User: The target is cell division protein ZapA from Bdellovibrionales: MKHDAKKDSVKSSGKPTFDFKIAGVSYKIKTSHDEQTLQNLVEYVNGKVTEAMKATKNSSFQNAAVLASLNIAEEMILLKRRAQAELDKLEQKALKLAQEIENTRANKTLQVSSQTNN

The starting minibinder is: QSISEELLQQLREAAAVLDALIALLESGIEQEPDEESRRMLQAALDIVEIAREIPETMYEAVAEADQ

Here is the predicted structure of the unmutated complex.
Amino acid sequence: MKHDAKKDSVKSSGKPTFDFKIAGVSYKIKTSHDEQTLQNLVEYVNGKVTEAMKATKNSSFQNAAVLASLNIAEEMILLKRRAQAELDKLEQKALKLAQEIENTRANKTLQVSSQTNN
Amino acid sequence: QSISEELLQQLREAAAVLDALIALLESGIEQEPDEESRRMLQAALDIVEIAREIPETMYEAVAEADQ
């Protein structure tokens, strides 16, 4: 039986192609993401571009795309800061544990030295 | 779900957003006949590609620390 249409599409192009609109302009997107994820992402990007187009007030769609990309990059920087805060918490817990282990080892080393003083 | 699992999921979703946006901008550049407009879309793509490093780098760091 033939269920090779998707395999053939993947073999010939490597990624399936989807059609979407951003600010009234149609685009073709090659990606391995599923369609629902793409629709959510397109809505997100379209919102950013629409906001940027209002700020420029001109036929400068390309300027709006740059501004939207900068806004999205800023959101990624904020996400990075959140991730760093969680890493800091984990490192503080690890440092406390390491200090407790080191204190126990220091006490054992002193005991062993006393015992071997014969 | 733990806070680390929620964060890892958010980082995966961010990577998916940026991958899709990269594909969108690449498609827009391919379809854009005006050279100046293509240069501006390329600038947007460069910005997004730089940002794409954030979820990848942070995912590896958080996943490693979570072990």
């Amino acid at each position: 039986m033939k269920h090779d249409a998707k395999k053939d599409s993947v073999k010939s192009s490597g990624k399936p192609t989807f059609d979407f609109k951003i600010a009234g302009v149609s685009y073709k997107i090659k990606t391995s993401h599923d369609e629902q994820t793409l629709q959510n992402l397109v809505e997100y990007v379209n919102g950013k571009v629409t906001e940027a187009m209002k700020a420029t007030k001109n036929s400068s769609f390309q300027n709006a795309a740059v501004l939207a990309s900068l806004n999205i990059a800023e959101e990624m920087i904020l996400l990075k800061r959140r991730a760093q805060a969680e890493l800091d918490k984990l490192e503080q817990k690890a440092l406390k544990l390491a200090q407790e282990i080191e204190n126990t080892r220091a006490n054992k080393t002193l005991q062993v030295s006393s015992q071997t003083n014969n | 779900q733990s806070i680390s699992e929620e964060l890892l999921q958010q980082l995966r979703e961010a990577a998916a957003v940026l991958d899709a946006l990269i594909a969108l901008l690449e498609s827009g550049i391919e379809q854009e006949p005006d050279e100046e407009s293509r240069r501006m879309l390329q600038a947007a793509l460069d910005i997004v590609e730089i940002a794409r490093e954030i979820p990848e780098t942070m995912y590896e760091a958080v996943a490693e620390a979570d072990q």

Expert: All structures and binding outcomes here come from computation, not from experiments.

User: The first mutant has serine in place of Leu7, leucine in place of Gln10 and lysine in place of Asp19. On the target, Leu7 contacts Ala83 and Glu86, Gln10 hydrogen-bonds to Arg82, and Asp19 grazes His33. How does it fare?

Expert: It is predicted to bind worse than the start, with no reliable placement. Losing a nonpolar contact and a hydrogen bond could both matter.

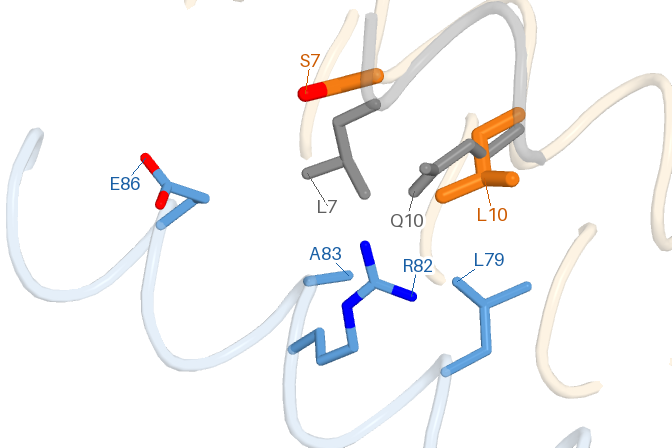
Serine at 7 and leucine at 10, overlaid on the earlier pose near target Arg82 and Glu86, with old side chains gray, new ones orange and target residues blue. Here and below, any dashes link polar atoms that lie close in one sampled model; the description keeps to bonds found in a majority of the models.

User: What about tryptophan in place of Gln10, asparagine in place of Ser37 and tryptophan in place of Met40? Ser37 and Met40 meet target Gln62, and Met40 also reaches target Asn63.

Expert: This is inferior by the score, and its position is uncertain. Two bulky rings may crowd these polar sites.

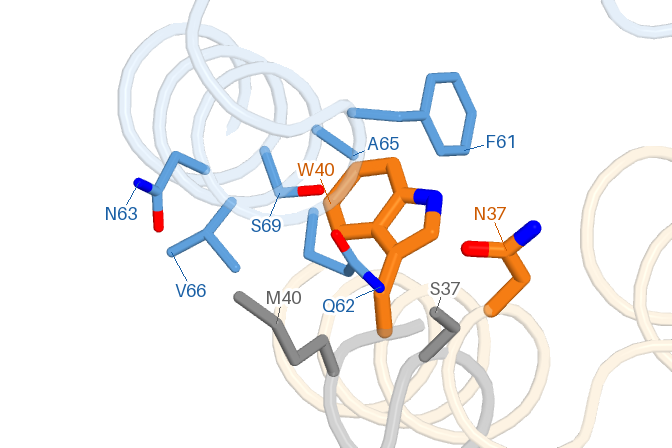
Tryptophan at 40 and asparagine at 37 near target Gln62 and Asn63.

User: Next come valine in place of Leu24 and leucine in place of Met58. Leu24 lies against target Ile22, Tyr27 and Ile29; Met58 against target Lys80 and Ala83.

Expert: The mutant is predicted to bind more weakly, without a trustworthy pose. Both replacements are shorter and may fall short of their partners.

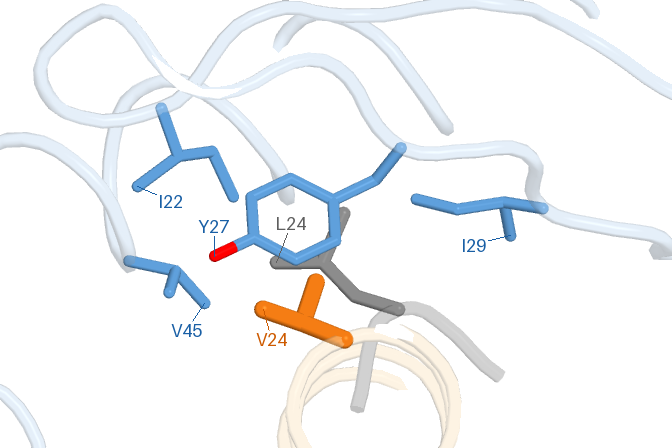
Valine at 24 near target Ile22, Tyr27 and Ile29.

User: And isoleucine in place of Ala23, with tyrosine in place of Val62? Ala23 brushes target Lys28, Ile29 and Lys30, while Val62 contacts target Leu87.

Expert: By the score it is inferior, and no clear pose emerges. Tyrosine may be too large here, though neither swap is isolated.

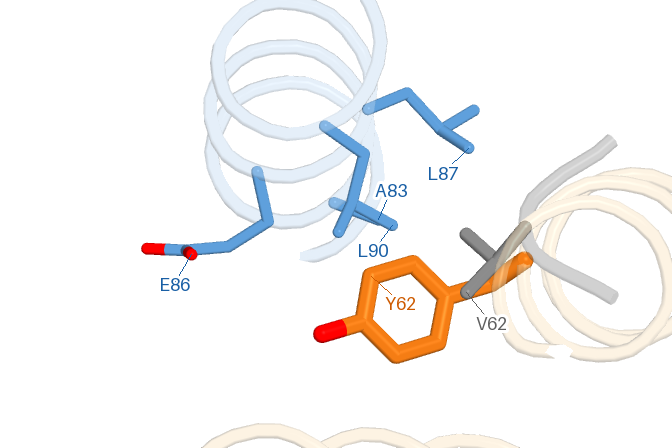
Tyrosine at 62 near target Glu86 and Leu87.

User: How about proline in place of Leu7, histidine in place of Ser27 and glutamine in place of Met58? Ser27 only skims target Tyr27 and Lys28.

Expert: It is predicted to bind worse, and cannot be placed reliably. Proline may distort the first helix, and glutamine makes a packing position polar.

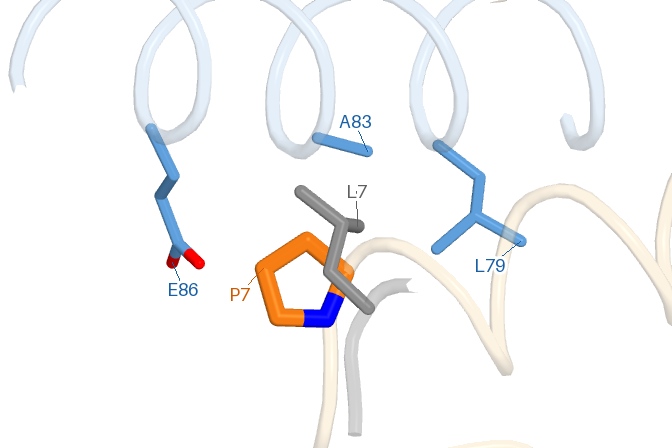
Proline at 7 near target Ala83 and Glu86.

User: Consider alanine in place of Leu7, leucine in place of Met40 and glycine in place of Ala44, which rests on target Val66.

Expert: The combination is inferior by the score, with an unresolved pose. Alanine and glycine remove contact surface, and glycine may also loosen the second helix.

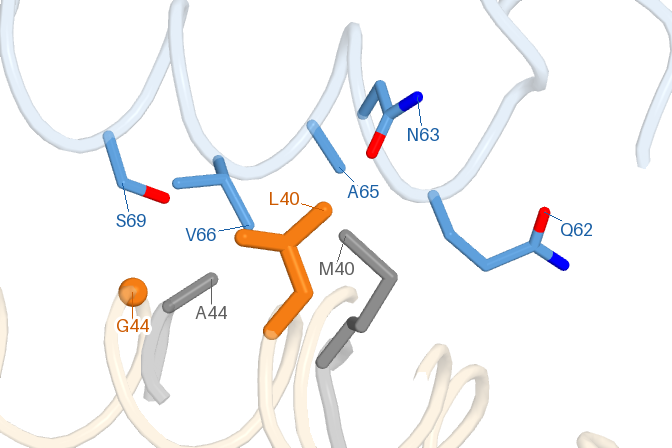
Leucine at 40 and glycine at 44 near target Gln62 and Val66.

User: What of alanine in place of Ser4, which grazes target Leu90, and arginine in place of Ser27?

Expert: The pair is predicted to bind more weakly, and its docking is uncertain. Arginine might be repelled by target Lys28.

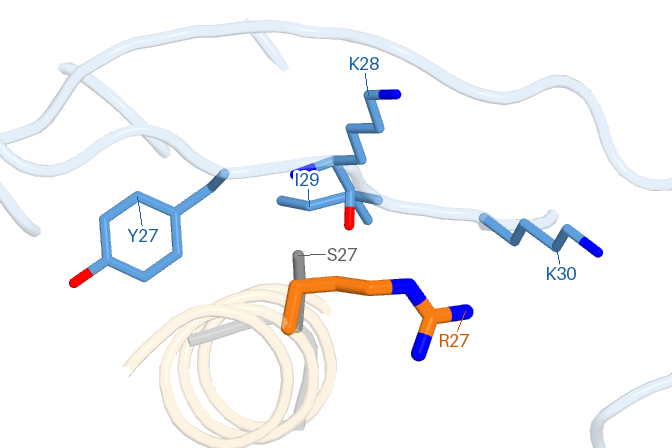
Arginine at 27 near target Tyr27, Lys28 and Lys30.

User: Now take glutamine in place of Ala23, methionine in place of Ala44 and glycine in place of Ala61, which touches target Leu87.

Expert: This one is predicted to bind worse and has no dependable pose. The site facing target Val66 may lack room for methionine. The starting design remains the current lead.

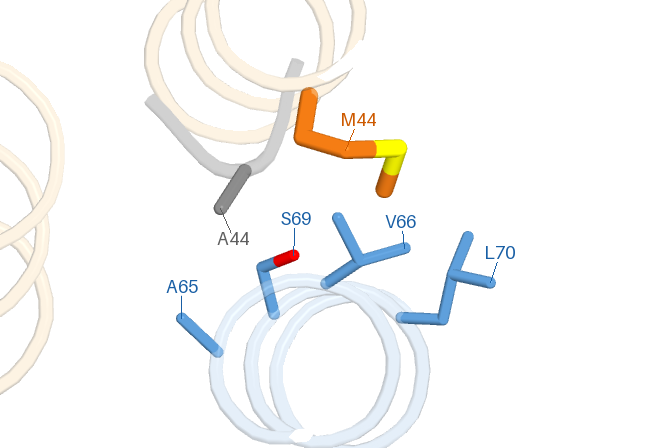
Methionine at 44 near target Val66 and Ser69.

User: What does leucine in place of Val62, the residue against target Leu87, do alone?

Expert: It is superior by the score and becomes the current lead. Leu62 packs against target Glu86, while binder Leu7 loses target Ala83. Leucine's extra reach and stronger preference for helices may explain the gain.

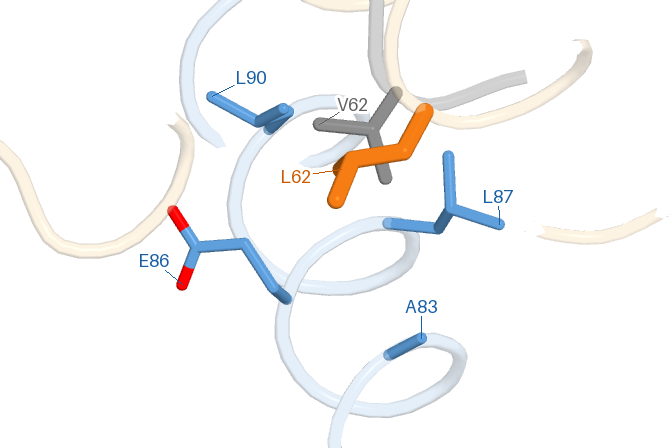
Leucine at 62 near target Glu86 and Leu87.

User: On that design, what about proline in place of Ser37, glutamine in place of Met40 and valine in place of Ala61? The first two meet target Gln62; Ala61 now only brushes target Leu87.

Expert: The mutant is predicted to bind worse than the current lead, with no settled placement. Proline and valine could both strain the second helix.

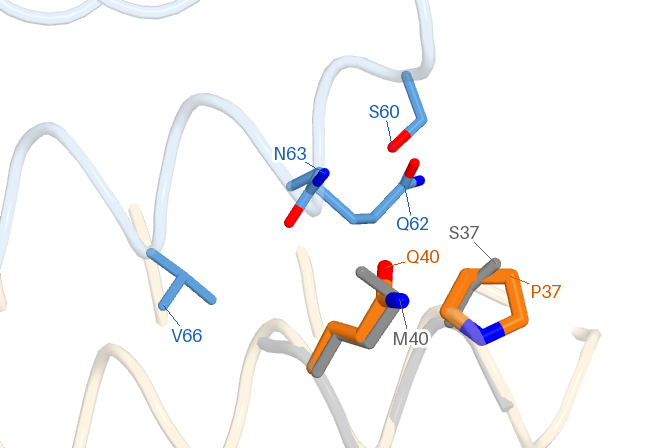
Glutamine at 40 and proline at 37 near target Gln62 and Asn63.

User: And phenylalanine in place of Leu7, which now contacts target Arg82 and Glu86?

Expert: That single swap is far inferior by the score, and leaves no credible pose. A rigid ring probably fits poorly where leucine sits, so being hydrophobic seems insufficient.

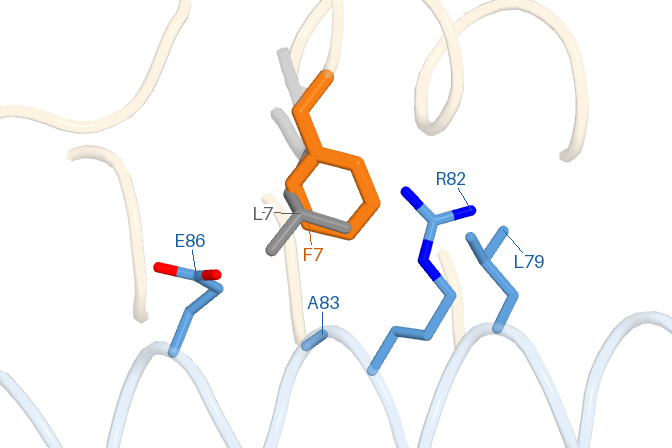
Phenylalanine at 7 near target Arg82 and Glu86.

User: Next are threonine in place of Ile3, isoleucine in place of Val17 and alanine in place of Met40. On the target, Ile3 touches Glu86, Val17 touches Leu41 and Tyr44, and Met40 touches Gln62 and Asn63.

Expert: By the score it is about level, so the current lead stays. Thr3 and Ile17 keep the same partners, Ala40 retains only target Gln62, and binder Leu24 loses target Ile22. Methionine's length seems dispensable, unless the swaps offset one another.

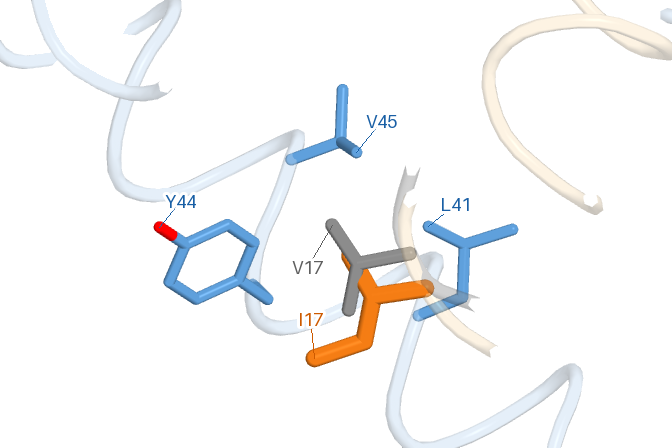
Isoleucine at 17 near target Leu41 and Tyr44.

User: How about threonine in place of Ala44, facing target Val66, and glutamine in place of Ile54, which sits against target Met76, Ile77 and Lys80?

Expert: It is predicted to bind much more weakly, and the pose is unreliable. Both swaps put polar groups against greasy surfaces, which is probably costly.

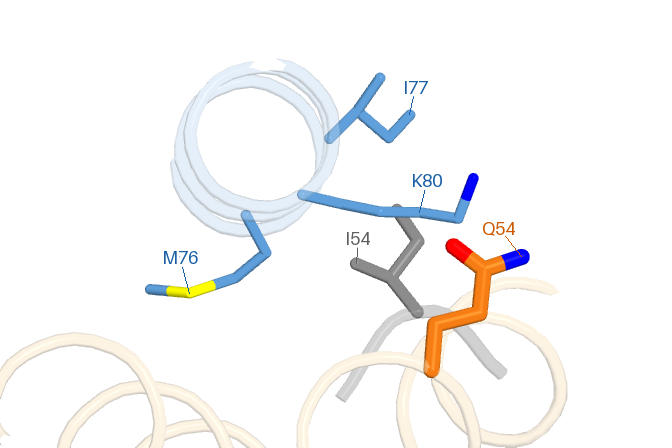
Glutamine at 54 near target Met76, Ile77 and Lys80.

User: Consider isoleucine in place of Leu24, arginine in place of Ser27 and isoleucine in place of Met58. On the target, Leu24 contacts Ile22 and Tyr27, Ser27 skims Tyr27, and Met58 spans Lys80, Ala83 and Gln84.

Expert: This is far inferior by the score, without a convincing pose. Arginine at 27 and replacements for Met58 both recur in losing mutants, making them suspects, though neither appears alone.

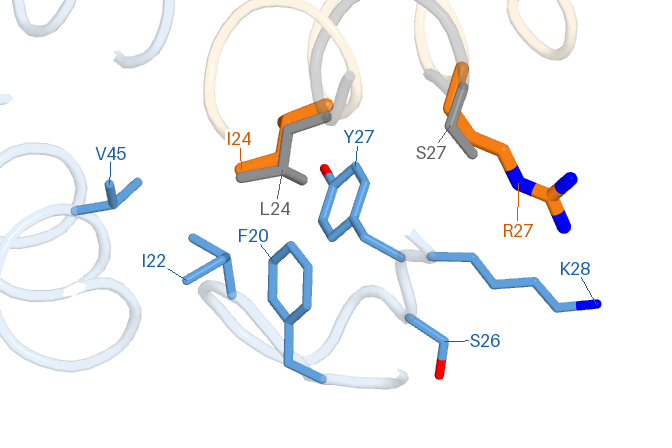
Isoleucine at 24 and arginine at 27 near target Ile22, Tyr27 and Lys28.

User: What about methionine in place of Leu25, which grazes target Ala65 and Ser69, and valine in place of Ser37, beside target Gln62?

Expert: The pair is predicted to bind much worse, and its placement is doubtful. The old contacts hardly explain so large a drop; the binder's own fold may be disturbed.

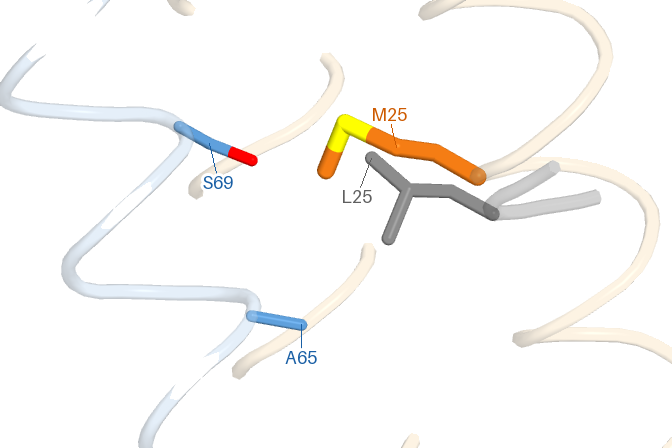
Methionine at 25 near target Ala65 and Ser69.

User: And methionine in place of Ile3 with lysine in place of Leu62? Both old residues contact target Glu86.

Expert: It is inferior by the score. Met3 reaches target Ala83 and Leu87, binder Ser4 gains a backbone hydrogen bond to target Glu86, and binder Leu7 adds target Leu79 and Ala83. Lys62, however, only brushes target Leu87, so lost packing there may outweigh those gains.

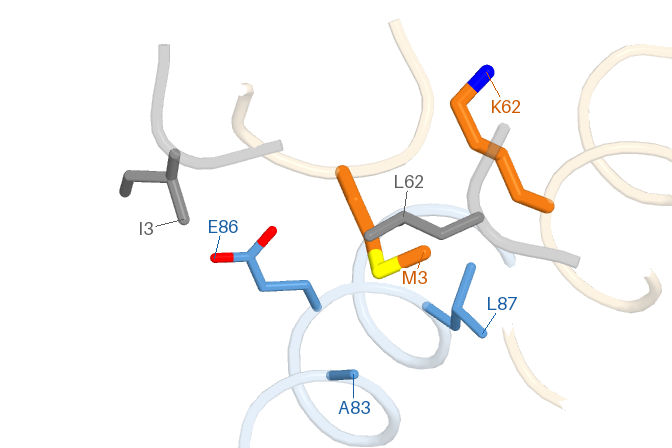
Methionine at 3 and lysine at 62 near target Ala83, Glu86 and Leu87, with the old binder overlaid on the new pose.

User: Now take isoleucine in place of Ala20, Ala23 and Leu24. On the target, Ala20 grazes Ile29 and Leu41, Ala23 touches Ile29, and Leu24 contacts Ile22 and Tyr27.

Expert: The mutant is predicted to bind far more tightly and becomes the current lead. Ile20 nestles among target Phe20, Leu41, Val42 and Val45, Ile23 adds target Tyr27, and Ile24 keeps leucine's partners. Binder Glu13 gains target Leu41 as Ala16 loses it, and binder Val17 adds target Val45 and Ile72.

The isoleucines probably fill a hydrophobic hollow between the target's strands and helix. Ile23 and Ile24 each appeared in a losing mutant, so context may matter, and no single swap can take the credit.

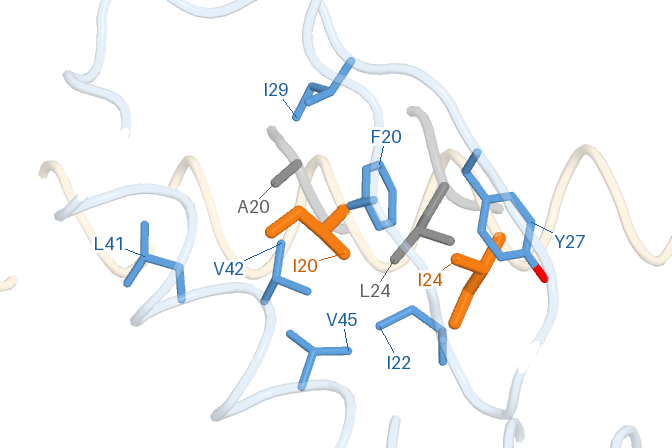
Isoleucines at 20 and 24 near target Phe20, Ile22, Tyr27, Leu41 and Val45.

User: What of alanine in place of Ser4 and serine in place of Arg12? Ser4 now hydrogen-bonds to target Glu86, and Arg12 lies against target His33.

Expert: By the score it is superior, making it the current lead. Ser12 forms a backbone hydrogen bond with target His33, Ala4 only skims target Glu86 and Leu90, and binder Ala61 loses target Leu87. The contacts don't clearly explain the gain, particularly as Ala4 also appeared in a losing mutant.

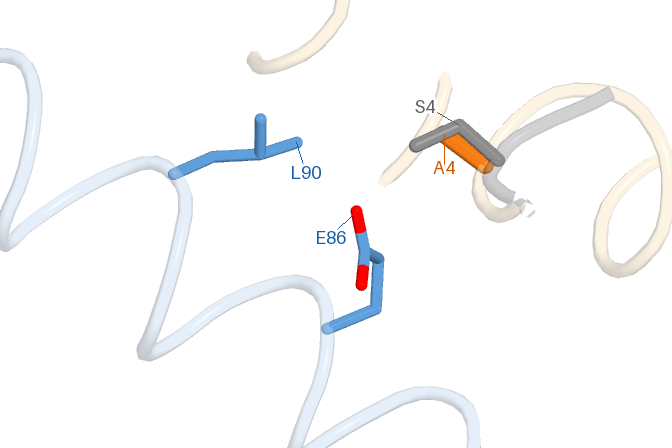
Alanine at 4 near target Glu86 and Leu90.

User: Which design is best overall?

Expert: The current lead, which carries Ala4, Ser12, Ile20, Ile23, Ile24 and Leu62. It has a confidently modelled interface and is predicted to bind far better than the start: QSIAEELLQQLSEAAAVLDILIIILESGIEQEPDEESRRMLQAALDIVEIAREIPETMYEALAEADQ

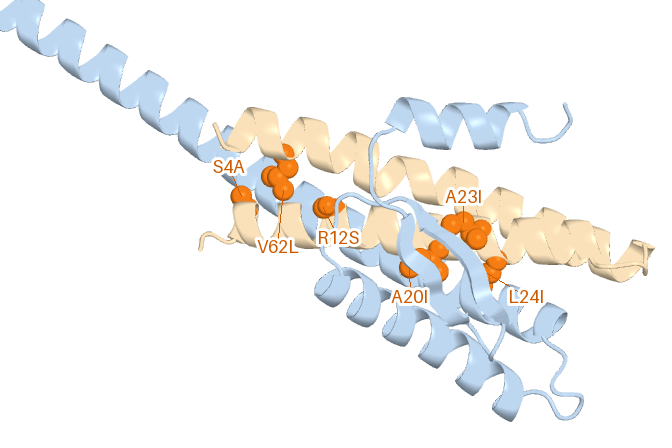
The final complex, with the target pale blue, the binder pale orange and changed side chains as orange spheres.

User: What does this target want from a binder?

Expert: The predictions favor two helices with closely fitted aliphatic side chains. On the first, isoleucines at 20, 23 and 24 cover the patch around target Phe20, Tyr27 and Leu41, while Val17, Leu18 and Leu21 extend the contact to target Ile72 and Met76. On the second, Ala44 faces target Val66, Ile54 and Met58 flank target Lys80, and Leu62 meets target Glu86 and Leu87. Binder Gln10, Ser12 and Glu32 supply hydrogen bonds to target Arg82, His33 and Gln62, respectively.

The clearest single-swap preferences are leucine over valine at 62 and leucine over phenylalanine at 7. More tentatively, since these swaps came in groups, the predictions disfavor proline or glycine in the helices, larger residues at 27, 37 and 44, glutamine at 54, any tested replacement for Met58, and tyrosine or lysine at 62.